Exploring a nanobody against a UPF0506 domain protein

The target is a UPF0506 domain-containing protein from Digenea.

Target sequence: MQFTQTTSIFTALLMLLVVSNTERCGQLGEKCSRFYKDQLPCCWPNKCQQVDEYTGKCVTCIKTDEFCVDSSECCSKSCHLYLCT

Starting nanobody, numbered sequentially along the chain: QVQLVESGGGSVQAGGSLRLSCAASGNTSSINVMGWFRQAPGKEREGVAALITKGDRTYYADSVKGRFTVSLDNAKNTVYLQMNSLKPEDTALYYCAALAYTYGASTGKWDKYDYWGQGTQVTVSA

Modelled complex:
């Protein structure tokens, strides 16, 4: 019983942390932007693929010839010269 | 349409500092990303730092975090790379680069254009 109460208190604290940190993130296909701050981030582990100057969409990996800063973002796992290869 | 001119390269002893400059001219309003790449002899070109010109985001390679700072002077369309605590492994040809998104009226699509400077040599002696 004492261990159950301790577990329940810990679980309640975790639920409070989850509730207080439930910021909405973008689901696959939803809008995002790497060039402007006023858009929500994509839900982890999804990436924001910039589509035009203003907007992007959340994707599982960034396609060839799209903007990147790190190789891990690319479907190809290769980011060369700010573009996935 | 966009021209990039680097300056500020040179030779310095380990622990020293250098500041690179990259002045952009031409149709600079379409530039969304500016930054720096480097290429050491026998190695592939790697990203060093990037700055989003219309936002406040910057990106750094892990090997330079805490030592290098990228910044932009919008009035001069000039991006800087402040390099502190230089190490021999920072020796490379440093390139300024820019990425622009432009709407192509003839294609009906947003096109991406990358622009490159000629490079400026940085040499760090032990």
């Amino acid at each position: 019983m004492q261990f159950t109460q301790t577990t329940s208190i810990f679980t309640a604290l975790l639920m409070l942390l989850v509730v207080s940190n439930t910021e909405r993130c973008g689901q696959l296909g939803e809008k995002c932007s790497r060039f402007y701050k006023d858009q929500l981030p994509c839900c982890w582990p999804n990436k924001c693929q910039q589509v035009d100057e203003y907007t992007g969409k959340c994707v599982t990996c960034i396609k060839t010839d799209e903007f990147c800063v790190d190789s891990s973002e690319c479907c190809s796992k290769s980011c060369h010269l700010y573009l996935c290869t | 349409q966009v021209q990039l001119v680097e300056s500020g390269g040179g030779s310095v002893q380990a622990g020293g500092s250098l500041r690179l400059s990259c002045a952009a001219s031409g149709n600079t309003s379409s530039i969304n990303v500016m930054g720096w790449f480097r290429q050491a002899p026998g190695k592939e070109r790697e990203g060093v730092a990037a700055l989003i010109t219309k936002g406040d985001r910057t990106y750094y390679a892990d090997s330079v975090k805490g030592r290098f700072t990228v910044s932009l002077d919008n009035a001069k369309n000039t991006v800087y790379l402040q390099m502190n605590s230089l190490k021999p492994e920072d020796t490379a040809l440093y390139y300024c680069a820019a990425l622009a998104y432009t709407y192509g009226a003839s294609t009906g699509k947003w096109d991406k254009y990358d622009y490159w400077g000629q490079g400026t040599q940085v040499t760090v002696s032990a």

Every structure and binding effect described here is computed, not measured.

Q: What happens with aspartate in place of Asn32, asparagine in place of Asp56 and glycine in place of Arg57? Asn32, in CDR1, touches the target's Phe35. In CDR2, Asp56 forms a salt bridge with target Lys37, and Arg57 hydrogen-bonds to the backbone of target Ser33 and Arg34.

A: The variant ranks about the same and is not kept. Asp32 sits near the like-charged target Glu53, the salt bridge disappears and Gly57 makes no lasting contact. The lost polar links seem dispensable.

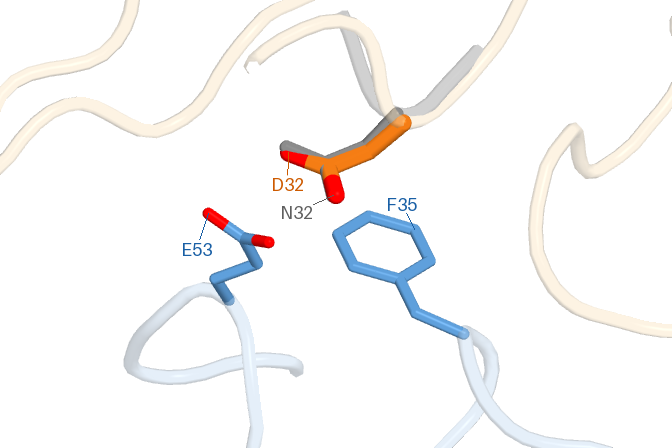
Aspartate in place of Asn32 beside target Phe35 and Glu53, with the old side chain gray, the new one orange and target residues blue. Throughout, dashed lines are the polar contacts of just the one model drawn; the text follows the consensus of the predictions, so the two can differ.

Q: What about tyrosine in place of Trp110, a CDR3 residue lying against the target's Asp52, Glu53 and Tyr54?

A: The modelled interaction is essentially unchanged, so the starting design stays. Tyr110 reaches target Asp52 and Glu53 but not Tyr54, suggesting that a smaller aromatic ring suffices.

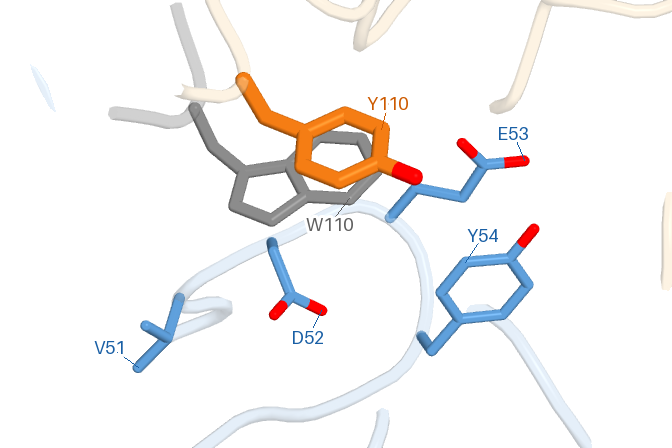
Tyrosine in place of Trp110, with target Asp52, Glu53 and Tyr54.

Q: How do serine in place of Asn32, phenylalanine in place of Gly55 and histidine in place of Tyr59 fare? Asn32 touches the target's Phe35. In CDR2, Gly55 only grazes that ring, while Tyr59 rests on target Val69.

A: They rank worse and are dropped. The nanobody has no reliable modelled position on the target, so contacts cannot identify the cause.

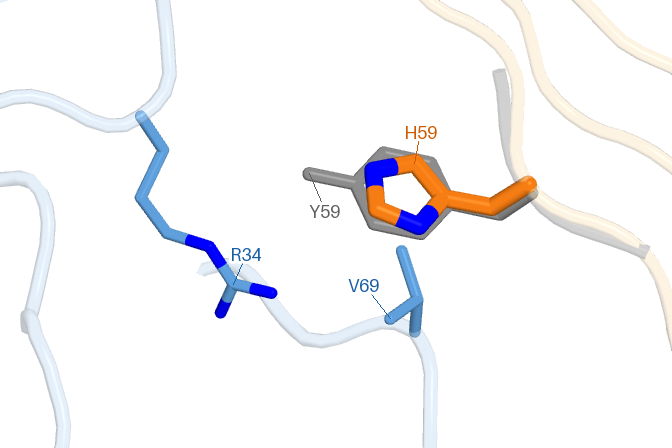
Histidine in place of Tyr59, overlaid on the earlier pose near target Arg34 and Val69.

Q: What about phenylalanine in place of Tyr59, valine in place of Tyr101 and tyrosine in place of Trp110? Tyr59 meets the target's Val69, Tyr101 in CDR3 meets its Phe35, Gln50, Asp52 and Glu53, and Trp110 covers its residues 52 to 54.

A: This is a predicted loss, with an uncertain pose. Tyr110 was tolerated alone, so suspicion falls on the other mutations, which remove a hydroxyl and an aromatic ring.

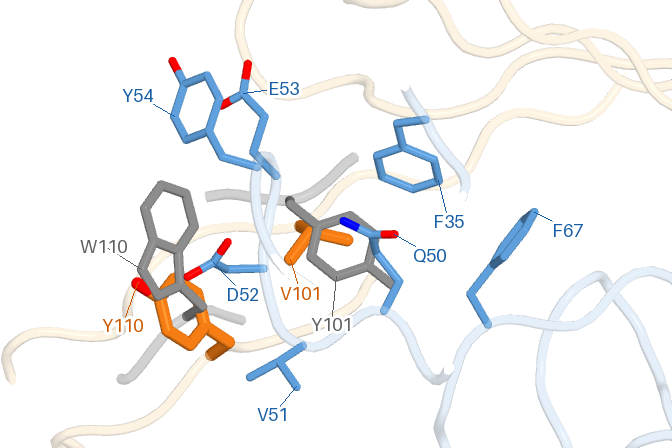
Valine in place of Tyr101 and tyrosine in place of Trp110, near target Phe35, Asp52 and Glu53.

Q: What does proline in place of Ala97 do? This CDR3 alanine just brushes the target's Tyr82.

A: The ranking hardly moves, and alanine stays. Pro97 packs against target Tyr82, whose hydrogen bond shifts from the nanobody's Ala49 backbone to that of Gly35, apparently an even trade.

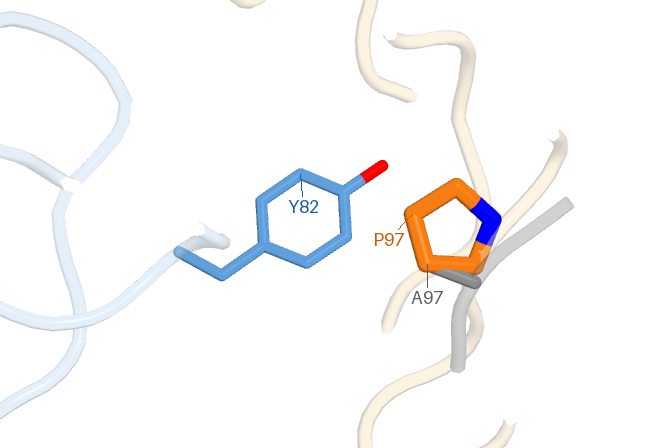
Proline in place of Ala97, beside target Tyr82.

Q: How does isoleucine in place of Tyr59, the neighbor of target Val69, compare?

A: It is disfavored by the calculation, and no dependable pose emerges. Isoleucine is hydrophobic but lacks tyrosine's reach, ring and hydroxyl, any of which may matter.

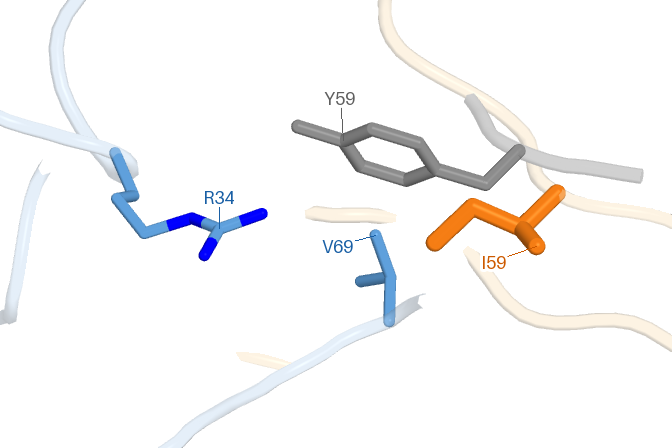
Isoleucine in place of Tyr59, with target Arg34 and Val69.

Q: And isoleucine in place of Val33, a CDR1 residue nestled against the target's Phe35, Phe67 and Tyr82?

A: There is no clear predicted change, so valine stays. Ile33 touches the same rings, while the nanobody's Ala49 loses its backbone hydrogen bond to target Tyr82. This aromatic patch seems to accept either branched side chain.

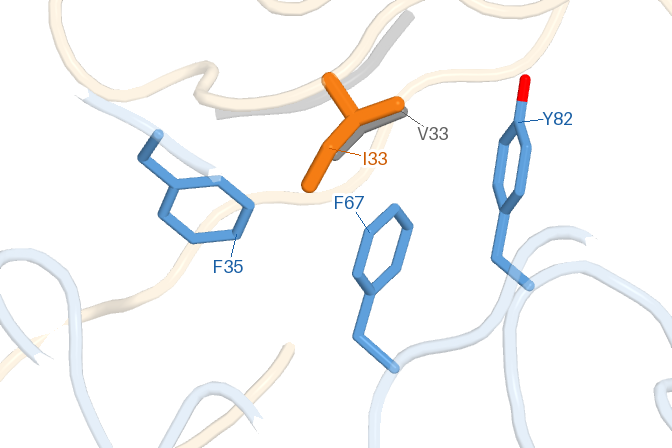
Isoleucine in place of Val33, among target Phe35, Phe67 and Tyr82.

Q: What follows from glycine in place of Ser29, arginine in place of Gly55 and serine in place of Leu99? Ser29 in CDR1 skims the target's Glu53, Gly55 skims its Phe35, and Leu99 in CDR3 presses on its Phe67 and Leu83.

A: The variant is predicted to bind more weakly, and its placement is unresolved. Losing leucine's hydrophobic packing is plausible as a cause, as is crowding by arginine.

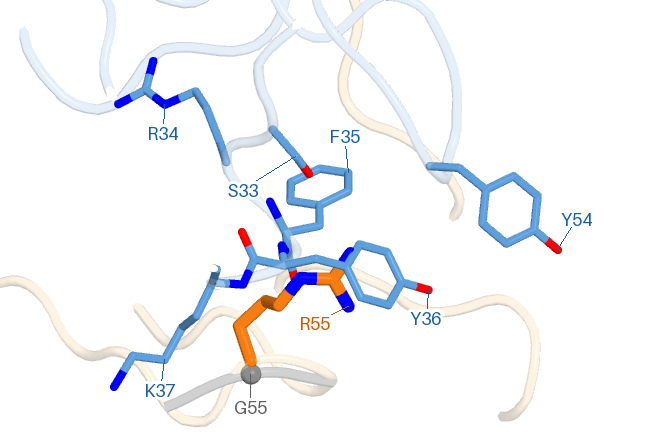
Arginine in place of Gly55, overlaid on the earlier pose near target Phe35, Tyr36 and Lys37.

Q: What about leucine in place of Asn32, glycine in place of Ile52 and phenylalanine in place of Tyr101? All the old residues, including Ile52 in CDR2, touch the target's Phe35.

A: The combination ranks worse, without a trustworthy pose. Glycine may leave a gap beside target Phe35, though its effect is not isolated.

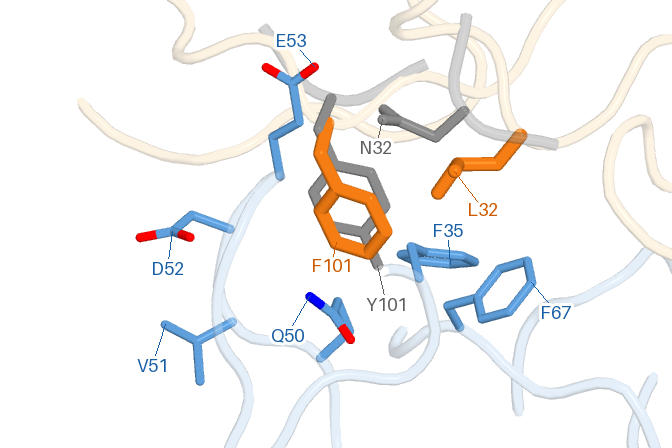
Phenylalanine in place of Tyr101 and leucine in place of Asn32, near target Phe35, Asp52 and Glu53.

Q: How do tyrosine in place of Arg57, tryptophan in place of Tyr59 and asparagine in place of Lys112 fare? Arg57 contacts the target's Ser33 and Arg34, and Tyr59 its Val69. Lys112, in CDR3, lies on target Leu83 and forms a salt bridge with Glu66.

A: The modelled interaction gets weaker and the pose is uncertain. Added bulk in CDR2 or the loss of lysine's charge could be responsible.

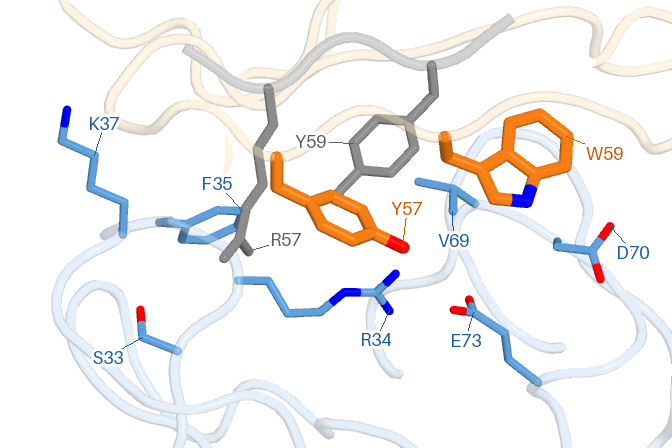
Tyrosine in place of Arg57 and tryptophan in place of Tyr59, near target Arg34, Lys37 and Val69.

Q: What about tyrosine in place of Lys54, isoleucine in place of Tyr101 and arginine in place of Lys112? Lys54, in CDR2, pairs with the target's Glu53, Lys112 pairs with its Glu66, and Tyr101 lies against its Phe35 and Asp52.

A: The calculation disfavors the set and cannot place it reliably. Removing a charge pair and an aromatic ring together may cost too much.

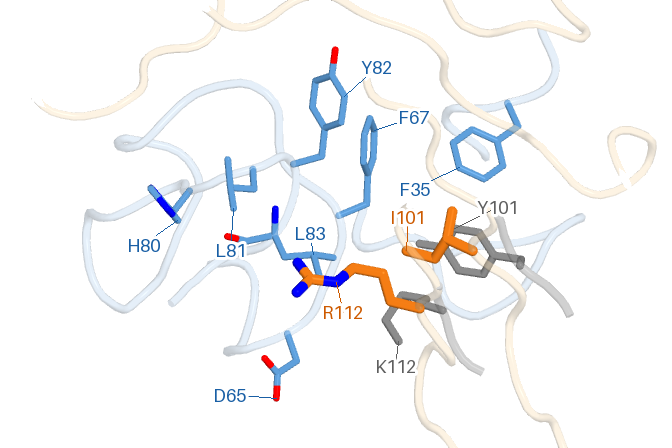
Isoleucine in place of Tyr101 and arginine in place of Lys112, overlaid on the earlier pose near target Phe35, Asp65 and Leu83.

Q: What happens with tyrosine in place of Asn32, glycine in place of Asp56 and arginine in place of Tyr59? The old residues contact the target's Phe35, Lys37 and Val69, respectively.

A: A predicted loss follows, with no settled pose. Replacing Tyr59 is a suspect, since isoleucine there was enough to lower the ranking.

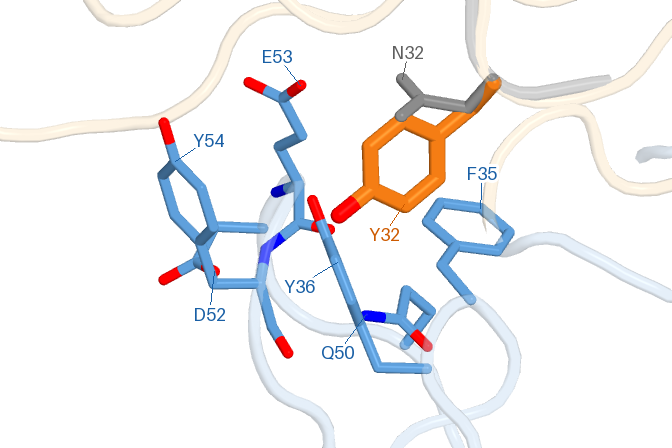
Tyrosine in place of Asn32, overlaid on the earlier pose near target Phe35 and Glu53.

Q: And aspartate in place of Asn32, arginine in place of Trp110 and arginine in place of Lys112? Asn32 meets the target's Phe35, Trp110 its residues 52 to 54, and Lys112 its Glu66 and Leu83.

A: This ranks worse, and its pose is doubtful. Positive charge might seem suited to the target's acidic residues, but ring packing at nanobody position 110 may matter more.

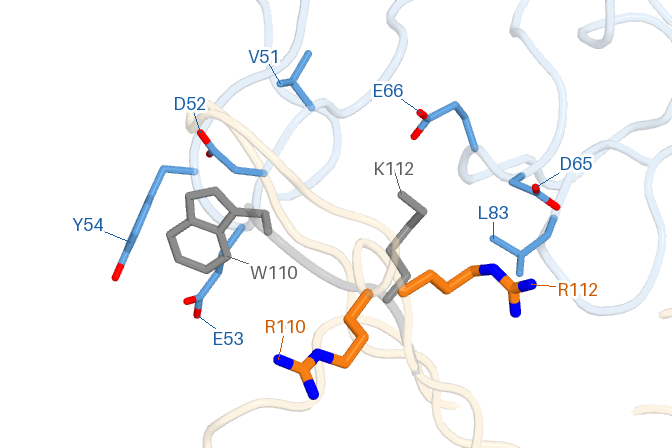
Arginine in place of both Trp110 and Lys112, near target Asp52, Glu53 and Glu66.

Q: What does valine in place of Tyr59 do opposite the target's Val69?

A: It is predicted to bind more weakly, again without a reliable pose. As with isoleucine, hydrophobicity alone seems insufficient. The starting nanobody remains the best design so far.

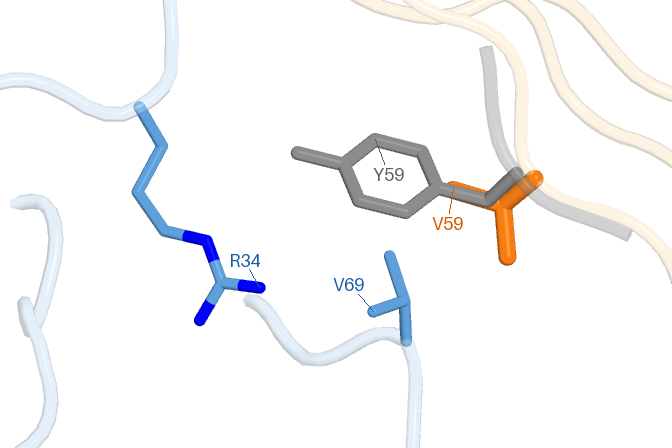
Valine in place of Tyr59, with target Arg34 and Val69.

Q: What about serine in place of Gly55, which makes only glancing contact with the target's Phe35?

A: This is a predicted gain and becomes the best design so far. Ser55 packs against target Lys37, although nanobody Asp56 loses its salt bridge there and Arg57 its hydrogen bond to target Ser33. A small side chain may fill space that the phenylalanine and arginine tried earlier would overcrowd.

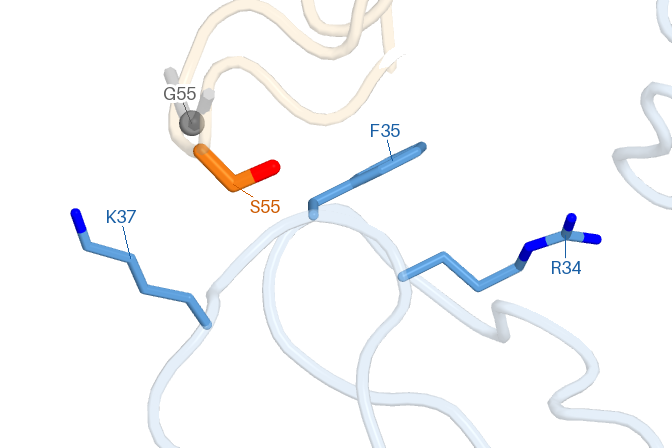
Serine in place of Gly55, with target Arg34, Phe35 and Lys37.

Q: With Ser55 retained, how do isoleucine in place of Arg57, tyrosine in place of Trp110 and proline in place of Asp114 fare? Arg57 hydrogen-bonds to the target's Arg34 backbone, Trp110 covers its residues 52 to 54, and Asp114 in CDR3 has no consistent partner.

A: The modelled interaction gets stronger, and all three are carried forward. Ile57 lies against target Phe35, Tyr36 and Lys37, Tyr110 against Asp52 and Glu53, and Pro114 against Leu83. Nanobody Ser55 gains a hydrogen bond to the target's Phe35 backbone. Tyr110 was neutral alone, so the new hydrophobic packing is a likely explanation, though no single mutation can be credited.

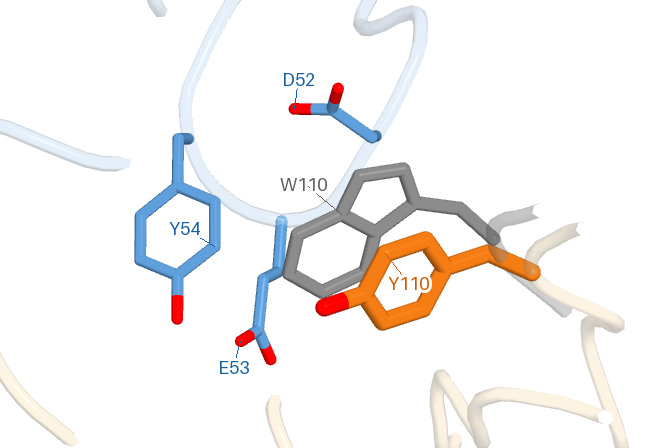
Tyrosine in place of Trp110, beside target Asp52, Glu53 and Tyr54.

Q: On that design, what about leucine in place of Asn32, phenylalanine in place of Tyr101 and asparagine in place of Gly104? Asn32 now hydrogen-bonds to the target's Glu53, Tyr101 touches its Phe35, Asp52 and Glu53, and Gly104 in CDR3 has no steady contact.

A: The variant is predicted to bind more tightly and is kept. Leu32 packs on target Phe35 and Glu53, Phe101 on Phe35 and Asp52, and Asn104 finds no partner. A more hydrophobic surround may suit target Phe35. Leu32 and Phe101 ranked worse earlier alongside Gly52, so they may depend on keeping Ile52 or on the mutations added since.

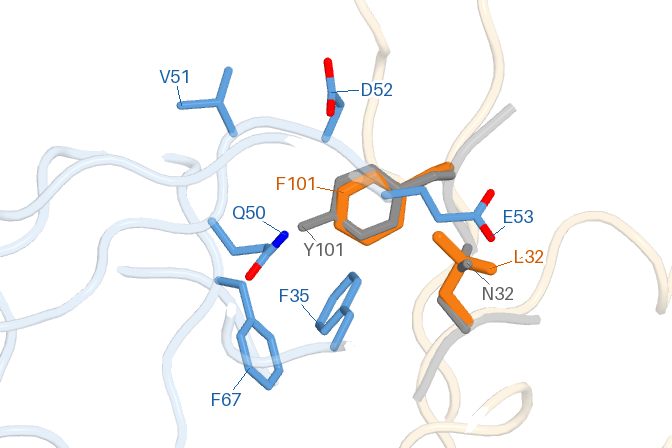
Phenylalanine in place of Tyr101 and leucine in place of Asn32, around target Phe35, Asp52 and Glu53.

This last variant is the best overall, ranking far better than the start, with a confidently predicted interface. It carries Leu32, Ser55, Ile57, Phe101, Asn104, Tyr110 and Pro114.

Final sequence: QVQLVESGGGSVQAGGSLRLSCAASGNTSSILVMGWFRQAPGKEREGVAALITKSDITYYADSVKGRFTVSLDNAKNTVYLQMNSLKPEDTALYYCAALAFTYNASTGKYDKYPYWGQGTQVTVSA

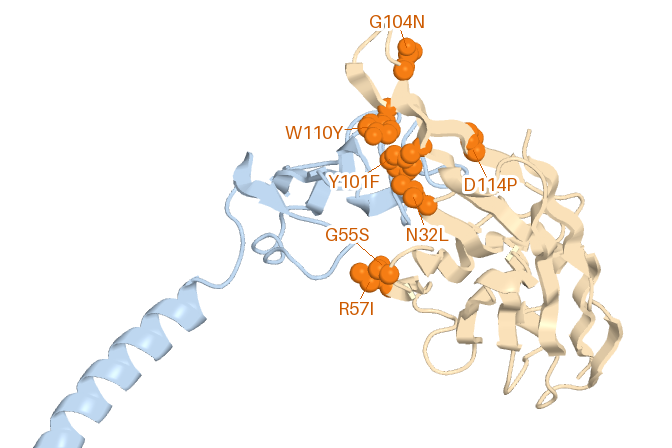
The final complex, with the target pale blue, the nanobody pale orange and the changed side chains as orange spheres.

The predictions favor hydrophobic cover for two parts of this target. Its Phe35 is enclosed by nanobody Leu32, Val33, Ile52, Ile57 and Phe101. Its Phe67, Leu81, Tyr82 and Leu83 form a patch met by nanobody Val33, Phe37, Leu99, Pro114 and Trp116, with backbone hydrogen bonds holding target Tyr82.

Around that core, the favored nanobody has a small serine at 55, an aromatic ring at 110, and lysines at 54 and 112 facing target Glu53 and Glu66. Its Tyr59 rests on target Val69 and hydrogen-bonds to the Arg34 backbone. The clearest thing to avoid is replacing that tyrosine, since every variant that did so ranked worse. Bulk at 55, shrinking 52 or 99, losing the ring at 101 or 110, and replacing either lysine also look unfavorable, though these were tested only in combinations.